The target is a DUF2846 domain-containing protein from Gammaproteobacteria: MTPKHYSLILALTGLISSCALPPIPSPTDNTAIIKLYAQPGRSLMADKLDYNWVNDGRYFEVTEGEHRLSLIFQYDATETTGLFSNNSSNITCIITLNAHFEPNKIYTLEARPLINRSQLLLTHNNQTKVLDSSQVNSNCMPY

Our starting nanobody, numbered sequentially along its chain, is: QVQLQESGGGLVQAGGSLRLSCAASGNISSISTMGWYRQAPGKEREFVAAIFGRRIIKYADSVKGRFTISRDNAKNTVYLQMNSLKPEDTAVYYCASDFREYWGQGTQVTVSS

Predicted structure:
């Protein structure tokens, strides 16, 4: 039996779940893309967009206008507590951001730890700014 | 306001299994983190497991490999599957949300020798 070869291959590949993640979308005339960054050893992931769960934690895709972004940021407190720490803690923060976004743009959000909270840096067009505390709330706890 | 309701506790023999559930209701669109804590008689409440967002999970070392946390976001419910139970797992188990801001009333788990 020699059925259409591509049909058999597609069925077999559908049973193997080792495919690479799809590329992050490009912005459009109606959308912006917000990429997420954290320094090595840390993790920053998308949680919710406008109170709705996101499907892909690598980025936000938003329309023009004001949006609420919820993010999960994890880092190891031993990096911030000094040389002799015997009690390393993995710190997890929920960070919320309210901000306006323009379409046809790629933004990058970076999270960095502060004492008992987190800061966000927003980059576009090679310009980086630390976002003001009026736009950003964070709640952090060791686990 | 968020309300948390635990269920699934009970009496089980050592080596057995139980599945706890925590249903969230109220203003749940703003919550991201759910987790389990436990308190044995005469001891302080201790961390067991938590899930942050959709898939970021942490376990206490004492339960790693035996307990599994999961969530069903459509039902706003978090589960704790407890396998290979030991007498030292005997405690009241509490569900908590958003870094321990919201707590359930607790469910008793008793593991007999």
């Amino acid at each position: 039996m020699t059925p259409k070869h591509y049909s058999l291959i597609l069925a077999l590949t559908g049973l193997i779940s080792s495919c690479a993640l799809p590329p992050i979308p490009s912005p459009t005339d109606n959308t912006a893309i917000i990429k997420l960054y954290a320094q090595p050893g840390r993790s920053l992931m998308a949680d919710k967009l406008d109170y709705n769960w996101v499907n892909d934690g690598r980025y936000f895709e938003v329309t023009e206008g004001e949006h609420r972004l919820s993010l999960i940021f994890q880092y190891d407190a031993t990096e911030t507590t000094g040389l002799f720490s015997n009690n390393s803690s993995n710190i997890t923060c929920i960070i919320t951001l309210n901000a306006h976004f323009e379409p046809n743009k790629i933004y990058t959000l970076e999270a960095r730890p502060l004492i008992n909270r987190s800061q966000l840096l927003l980059t576009h067009n090679n310009q980086t700014k630390v976002l003001d505390s009026s736009q950003v709330n964070s709640n952090c706890m060791p686990y | 306001q968020v309300q948390l309701q635990e269920s699934g506790g009970g009496l089980v023999q050592a080596g057995g299994s139980l599945r706890l559930s925590c249903a969230a209701s109220g203003n749940i669109s703003s919550i991201s983190t759910m987790g389990w804590y436990r308190q044995a008689p005469g001891k302080e409440r201790e961390f067991v497991a938590a899930i942050f967002g959709r898939r970021i999970i942490k376990y206490a070392d004492s339960v790693k490999g035996r307990f599994t946390i999961s969530r069903d976001n459509a039902k706003n419910t978090v589960y704790l599957q407890m396998n290979s139970l030991k007498p030292e797992d005997t405690a009241v188990y509490y569900c908590a949300s958003d870094f321990r801001e919201y707590w359930g009333q607790g469910t008793q788990v008793t593991v007999s020798s």

All structures and binding effects here are computed, not measured.

We begin with G53L and R54K. The binder's Gly53 grazes the target's Asp47, Trp53 and Ile72, while Arg54 rests on target Trp53 and hydrogen-bonds to the Val54 backbone. Predicted binding is sharply reduced, and no reliable complex emerges. Leucine may need room that glycine does not, but either swap could be responsible.

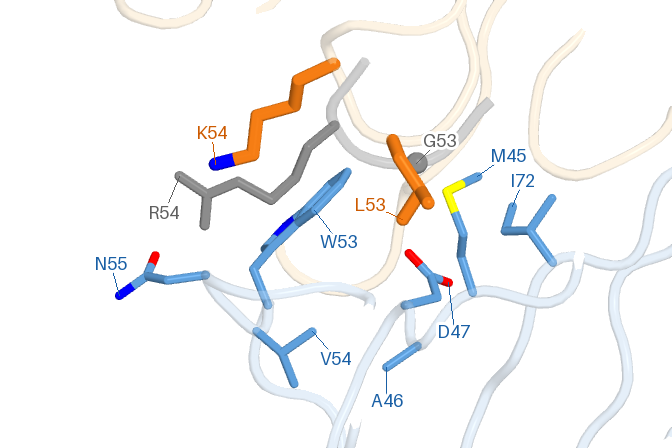
G53L and R54K near target Asp47, Trp53 and Val54, with old side chains gray, new ones orange and target residues blue. In every panel, a dashed line is a polar contact in that particular model; the description keeps to bonds found in a majority of the models.

Next comes T33L in CDR1, where threonine only brushes the target's Ile94 and Tyr143. The modelled interface improves greatly, making this design the parent sequence for further swaps. Leu33 reaches target Met141, binder Phe52 trades Tyr143 for Ile94 and Met141, and binder Lys58 gains a hydrogen bond to the target's Asn90 backbone. The longer, nonpolar side chain probably helps a hydrophobic cluster fit together.

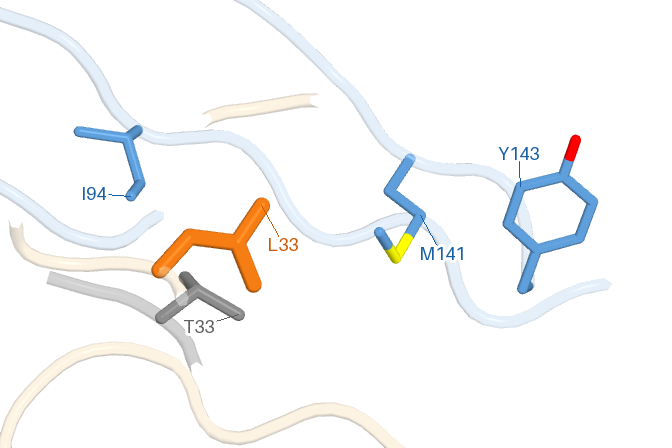
T33L beside target Ile94, Met141 and Tyr143.

In CDR3, F99M replaces a ring lying against the target's Ile94, Asn139, Cys140 and Met141. This design is a much poorer predicted binder. Methionine still reaches the patch, but binder Leu33 and Phe52 both shift from target Met141 to Tyr143. A rigid ring may organize its neighbors better than a flexible chain does.

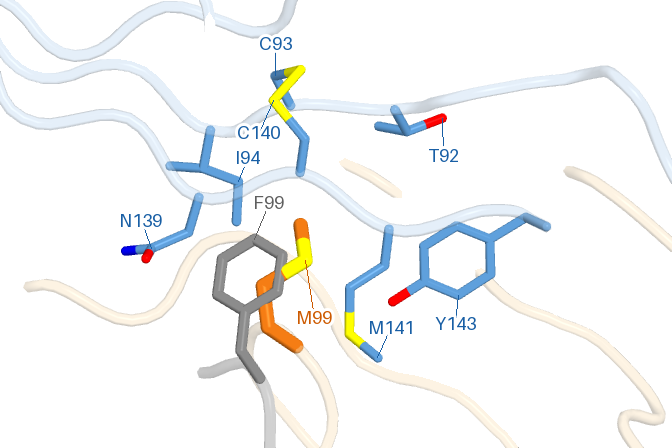
F99M among target Ile94, Asn139, Met141 and Tyr143.

Now we pair I56V with I57R in CDR2. Ile56 touches the target's Ile72 and Gln74, while Ile57 has no lasting partner. Predicted binding is improved, and both swaps join the parent sequence. Val56 keeps only Ile72, Arg57 makes no steady contact, and binder Phe47 moves from target Tyr143 to Met141. That repacking may help, though we cannot credit either swap alone.

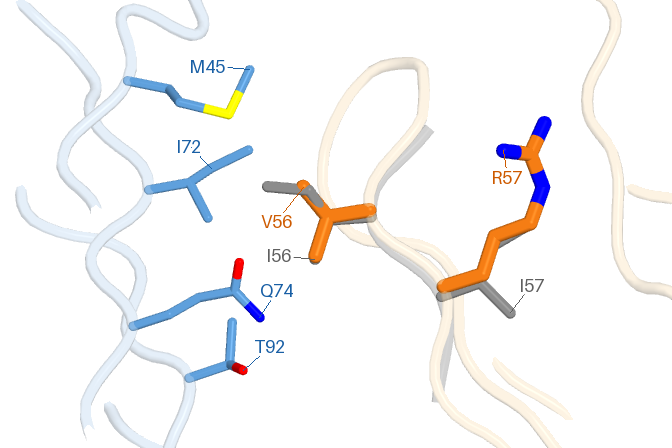
I56V and I57R with target Ile72 and Gln74.

With S29E we change a serine that leans on the target's Tyr51 and makes a backbone hydrogen bond to Lys48. The swap is computed to be strongly unfavorable. Glutamate retains both interactions, so the contacts do not explain the loss.

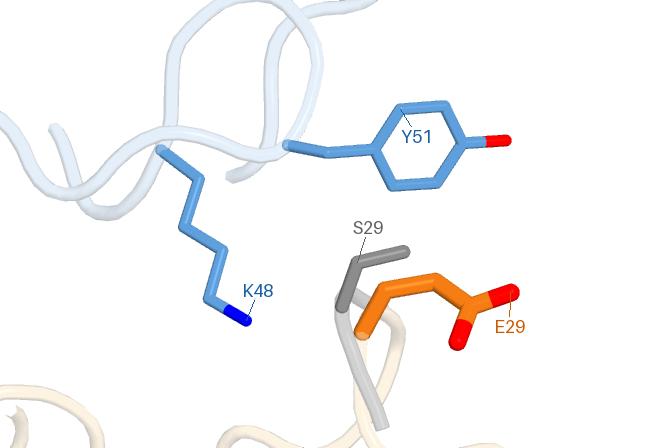
S29E next to target Lys48 and Tyr51.

One position earlier, I28V shortens a side chain that scarcely meets the target's Lys48. Predicted binding is essentially unchanged, and the parent sequence stays. Valine is equally peripheral, which probably explains the tolerance, although binder Ser29 loses its contact with target Tyr51.

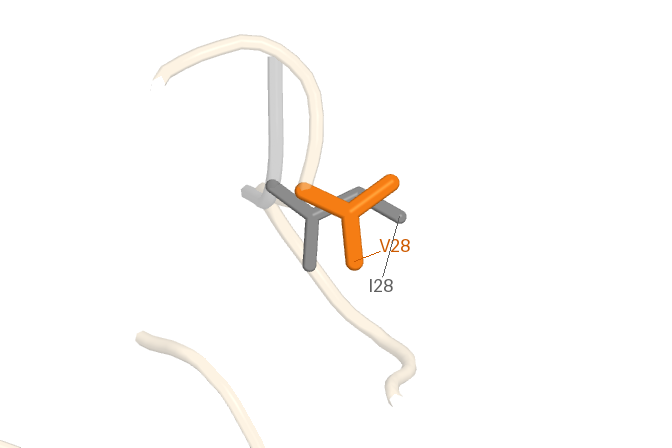
I28V, with no target residue near enough to draw.

The next design combines S32Y and V56L. Ser32 hydrogen-bonds to the target's Asp47, and Val56 sits against its Ile72. The modelled interface deteriorates badly, leaving no dependable binding orientation. A bulky ring plausibly cannot fit serine's small polar site, though Leu56 may contribute.

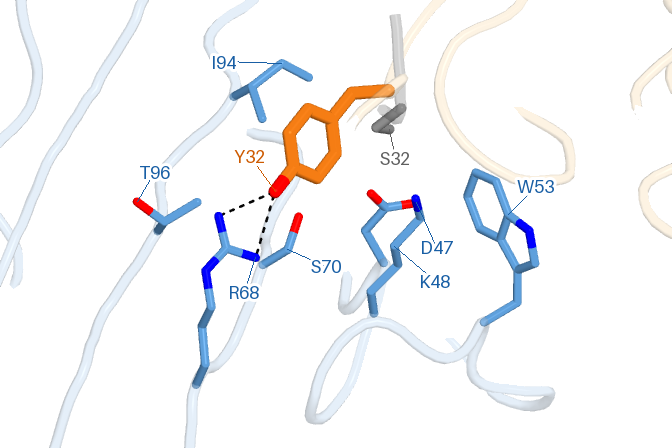
S32Y near target Asp47, Lys48 and Trp53.

Consider I28E, S29Y and A50Y together. Ile28 skims the target's Lys48, Ser29 engages its Lys48 and Tyr51, and Ala50 touches its Met141. Predicted binding is greatly reduced, and the nanobody cannot be placed with confidence. Tyrosines replacing small residues could crowd the interface, but their effects cannot be separated from the added charge.

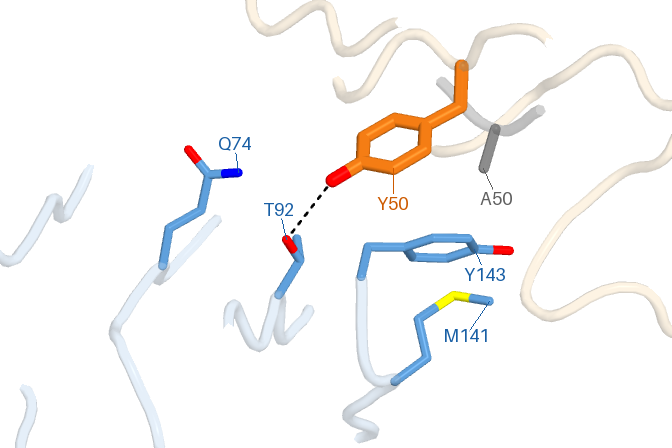
A50Y with target Thr92, Met141 and Tyr143.

Now S32Y comes with L33T. In the parent sequence, Ser32 bonds to the target's Asp47, and Leu33 by now only lightly touches Ile94 and Met141. The pair is computed to be highly unfavorable, with no trustworthy complex. It undoes a helpful swap and repeats the tyrosine substitution, so both changes are suspects.

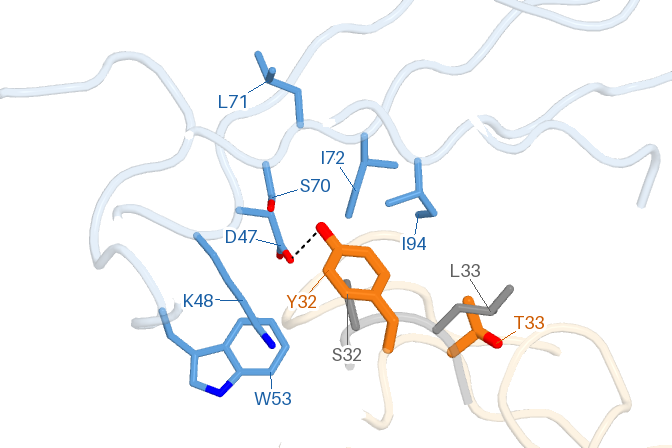
S32Y and L33T near target Asp47, Ile72 and Ile94.

I28T puts a polar group where isoleucine just reaches the target's Lys48. This design is about as good a predicted binder as the parent sequence, which we keep. Threonine's contact is just as faint. Together with valine, it suggests this side chain contributes little.

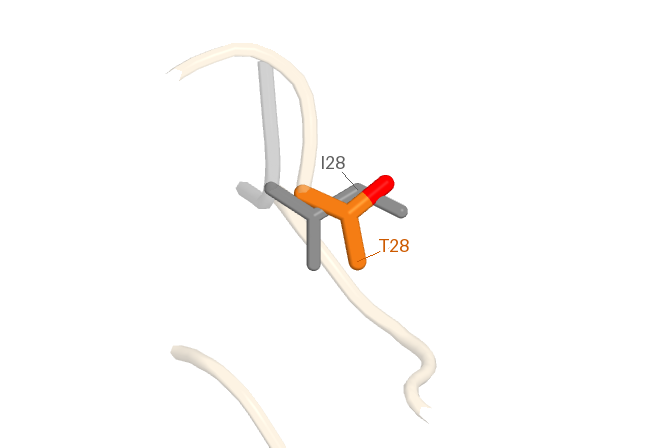
I28T, with no target residue within drawing range.

We turn to R54L, R100K and E101Q. Arg54 lies on the target's Trp53 and hydrogen-bonds to Asn55 and the Val54 backbone. Arg100 grazes target Tyr143, and Glu101 has no regular partner. The modelled interface improves, and all three swaps enter the parent sequence. Leu54 keeps Trp53 without the hydrogen bonds, while Lys100 and Gln101 make no persistent contact. Nonpolar contact with the tryptophan seems sufficient, although the gain could come from any of the three.

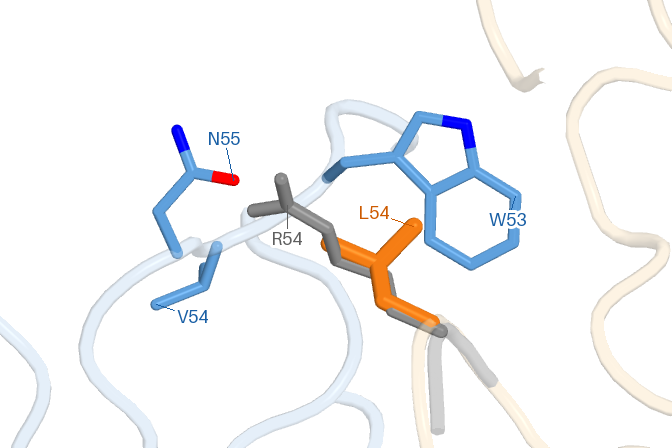
R54L beside target Trp53, Val54 and Asn55.

Next are S32D and F52Y. Ser32 bonds to the target's Asp47, and Phe52 nestles among its Ile72, Thr92, Ile94 and Met141. We get a far poorer predicted binder with no credible placement on the target. Aspartate may repel Asp47, and tyrosine may bury a hydroxyl in a largely nonpolar patch.

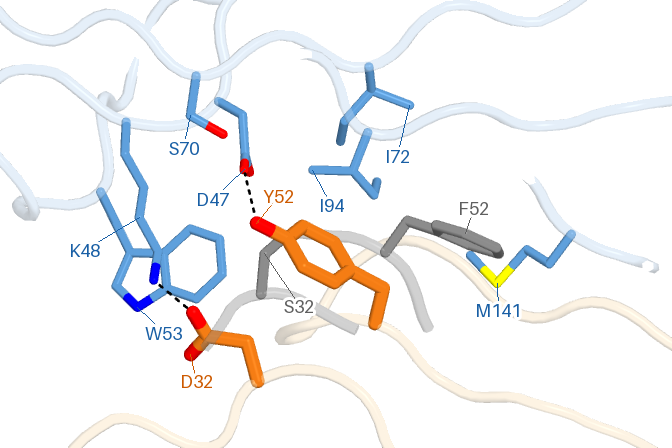
F52Y and S32D with target Asp47, Ile72, Ile94 and Met141.

F52V and F99L exchange two rings for aliphatic side chains. Both rings touch the target's Ile94 and Met141, with Phe52 also covering Ile72 and Thr92, and Phe99 covering Asn139 and Cys140. Predicted binding is steeply reduced. Val52 loses Met141, and Leu99 loses Ile94 and Cys140, suggesting that the smaller residues leave this surface underfilled.

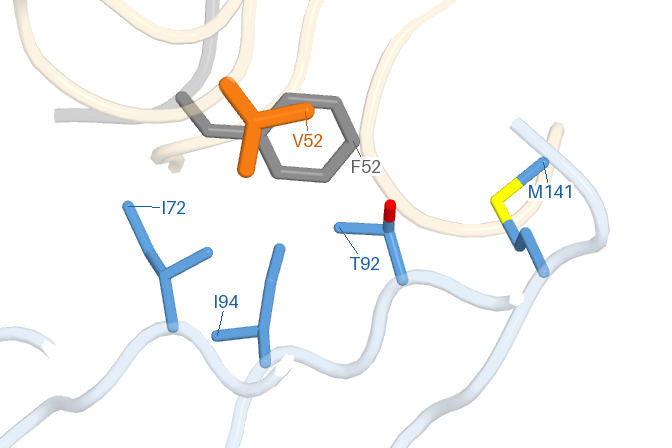
F52V facing target Ile72, Thr92, Ile94 and Met141.

S29E returns on the current parent sequence, where serine still contacts the target's Lys48 and Tyr51. The modelled interface again deteriorates severely. This time glutamate keeps Tyr51 and forms a salt bridge with target Arg68, but the backbone bond to Lys48 disappears. A new charge pair evidently need not help, and since the earlier S29E design kept that bond, its loss is unlikely to be the whole reason.

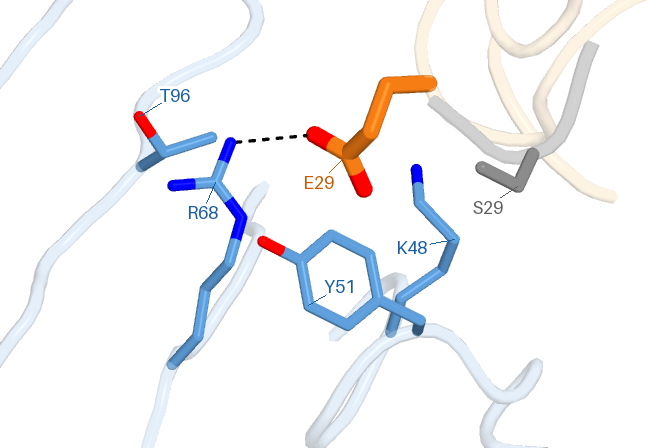
S29E near target Lys48, Tyr51 and Arg68, with the old binder overlaid on the new pose.

F99A puts a methyl group where the ring meets the target's Ile94, Asn139, Cys140 and Met141. This is computed to be very unfavorable. Alanine holds on to Asn139 alone. As with methionine and leucine, the likely lesson is that this site prefers a broad, flat side chain.

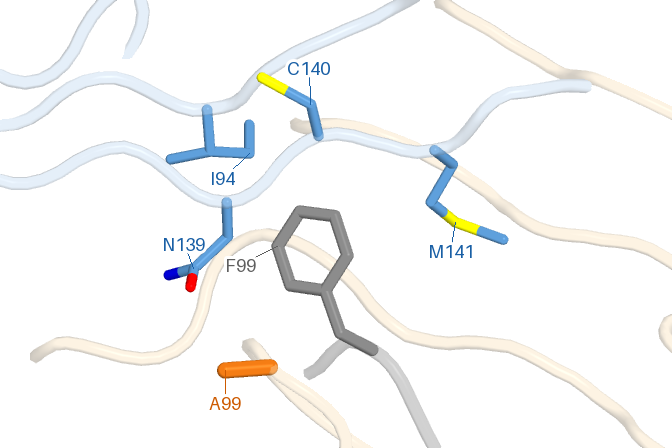
F99A opposite target Ile94, Asn139, Cys140 and Met141.

Take S29R with L54P. Ser29 contacts the target's Lys48 and Tyr51, and Leu54 rests on its Trp53. The design is a much poorer predicted binder. Arg29 preserves serine's contacts, but Pro54 leaves Trp53 for target Val54, and binder Ser30, Phe47 and Phe52 lose some packing. Proline may distort CDR2, though a large residue at position 29 could also be costly.

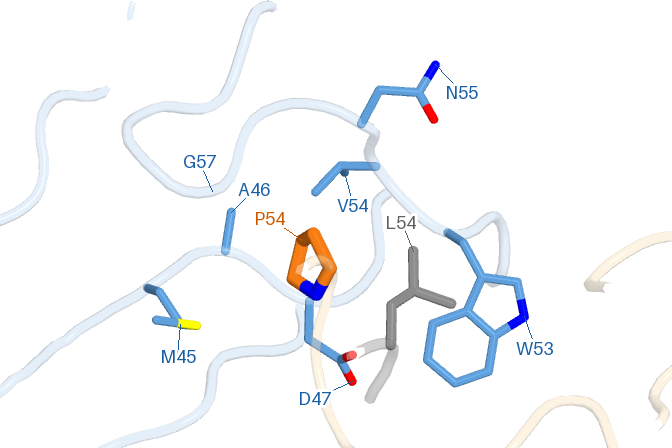
L54P near target Trp53, Val54 and Asn55.

The best design therefore carries T33L, R54L, I56V, I57R, R100K and E101Q. It is a far better predicted binder than the start, with a confidently modelled interface: QVQLQESGGGLVQAGGSLRLSCAASGNISSISLMGWYRQAPGKEREFVAAIFGLRVRKYADSVKGRFTISRDNAKNTVYLQMNSLKPEDTAVYYCASDFKQYWGQGTQVTVSS

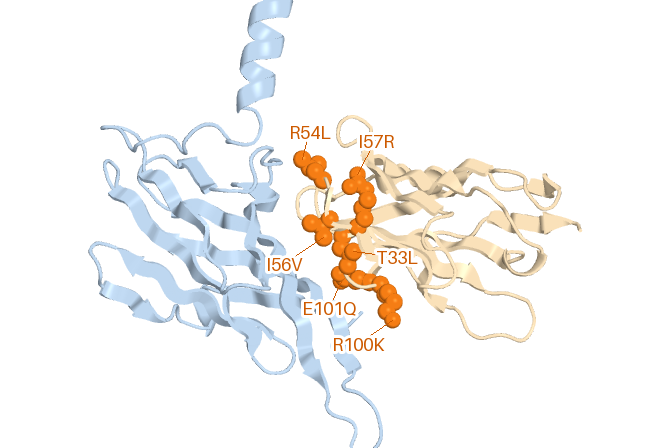
The final complex, with the target pale blue, the binder pale orange and the changed side chains as orange spheres.

So what does this target want? The predictions favor phenylalanines at binder positions 52 and 99, covering the hydrophobic surface around target Ile94 and Met141, with leucine preferred to threonine at nearby position 33. In CDR2, Leu54 suits target Trp53, Val56 suits target Ile72, and Lys58, never varied, supplies hydrogen bonds. In CDR1, the predictions favor small polar residues: Ser29 beside target Lys48 and Tyr51, and Ser32 bonding to target Asp47. Binder position 28 tolerates valine or threonine.

They argue against glutamate at binder position 29 and against giving up the ring at 99. More tentatively, because these swaps come only in combination, they disfavor added bulk at 29, 32, 50 or 53, a negative charge at 32, tyrosine or valine at 52, and proline at 54.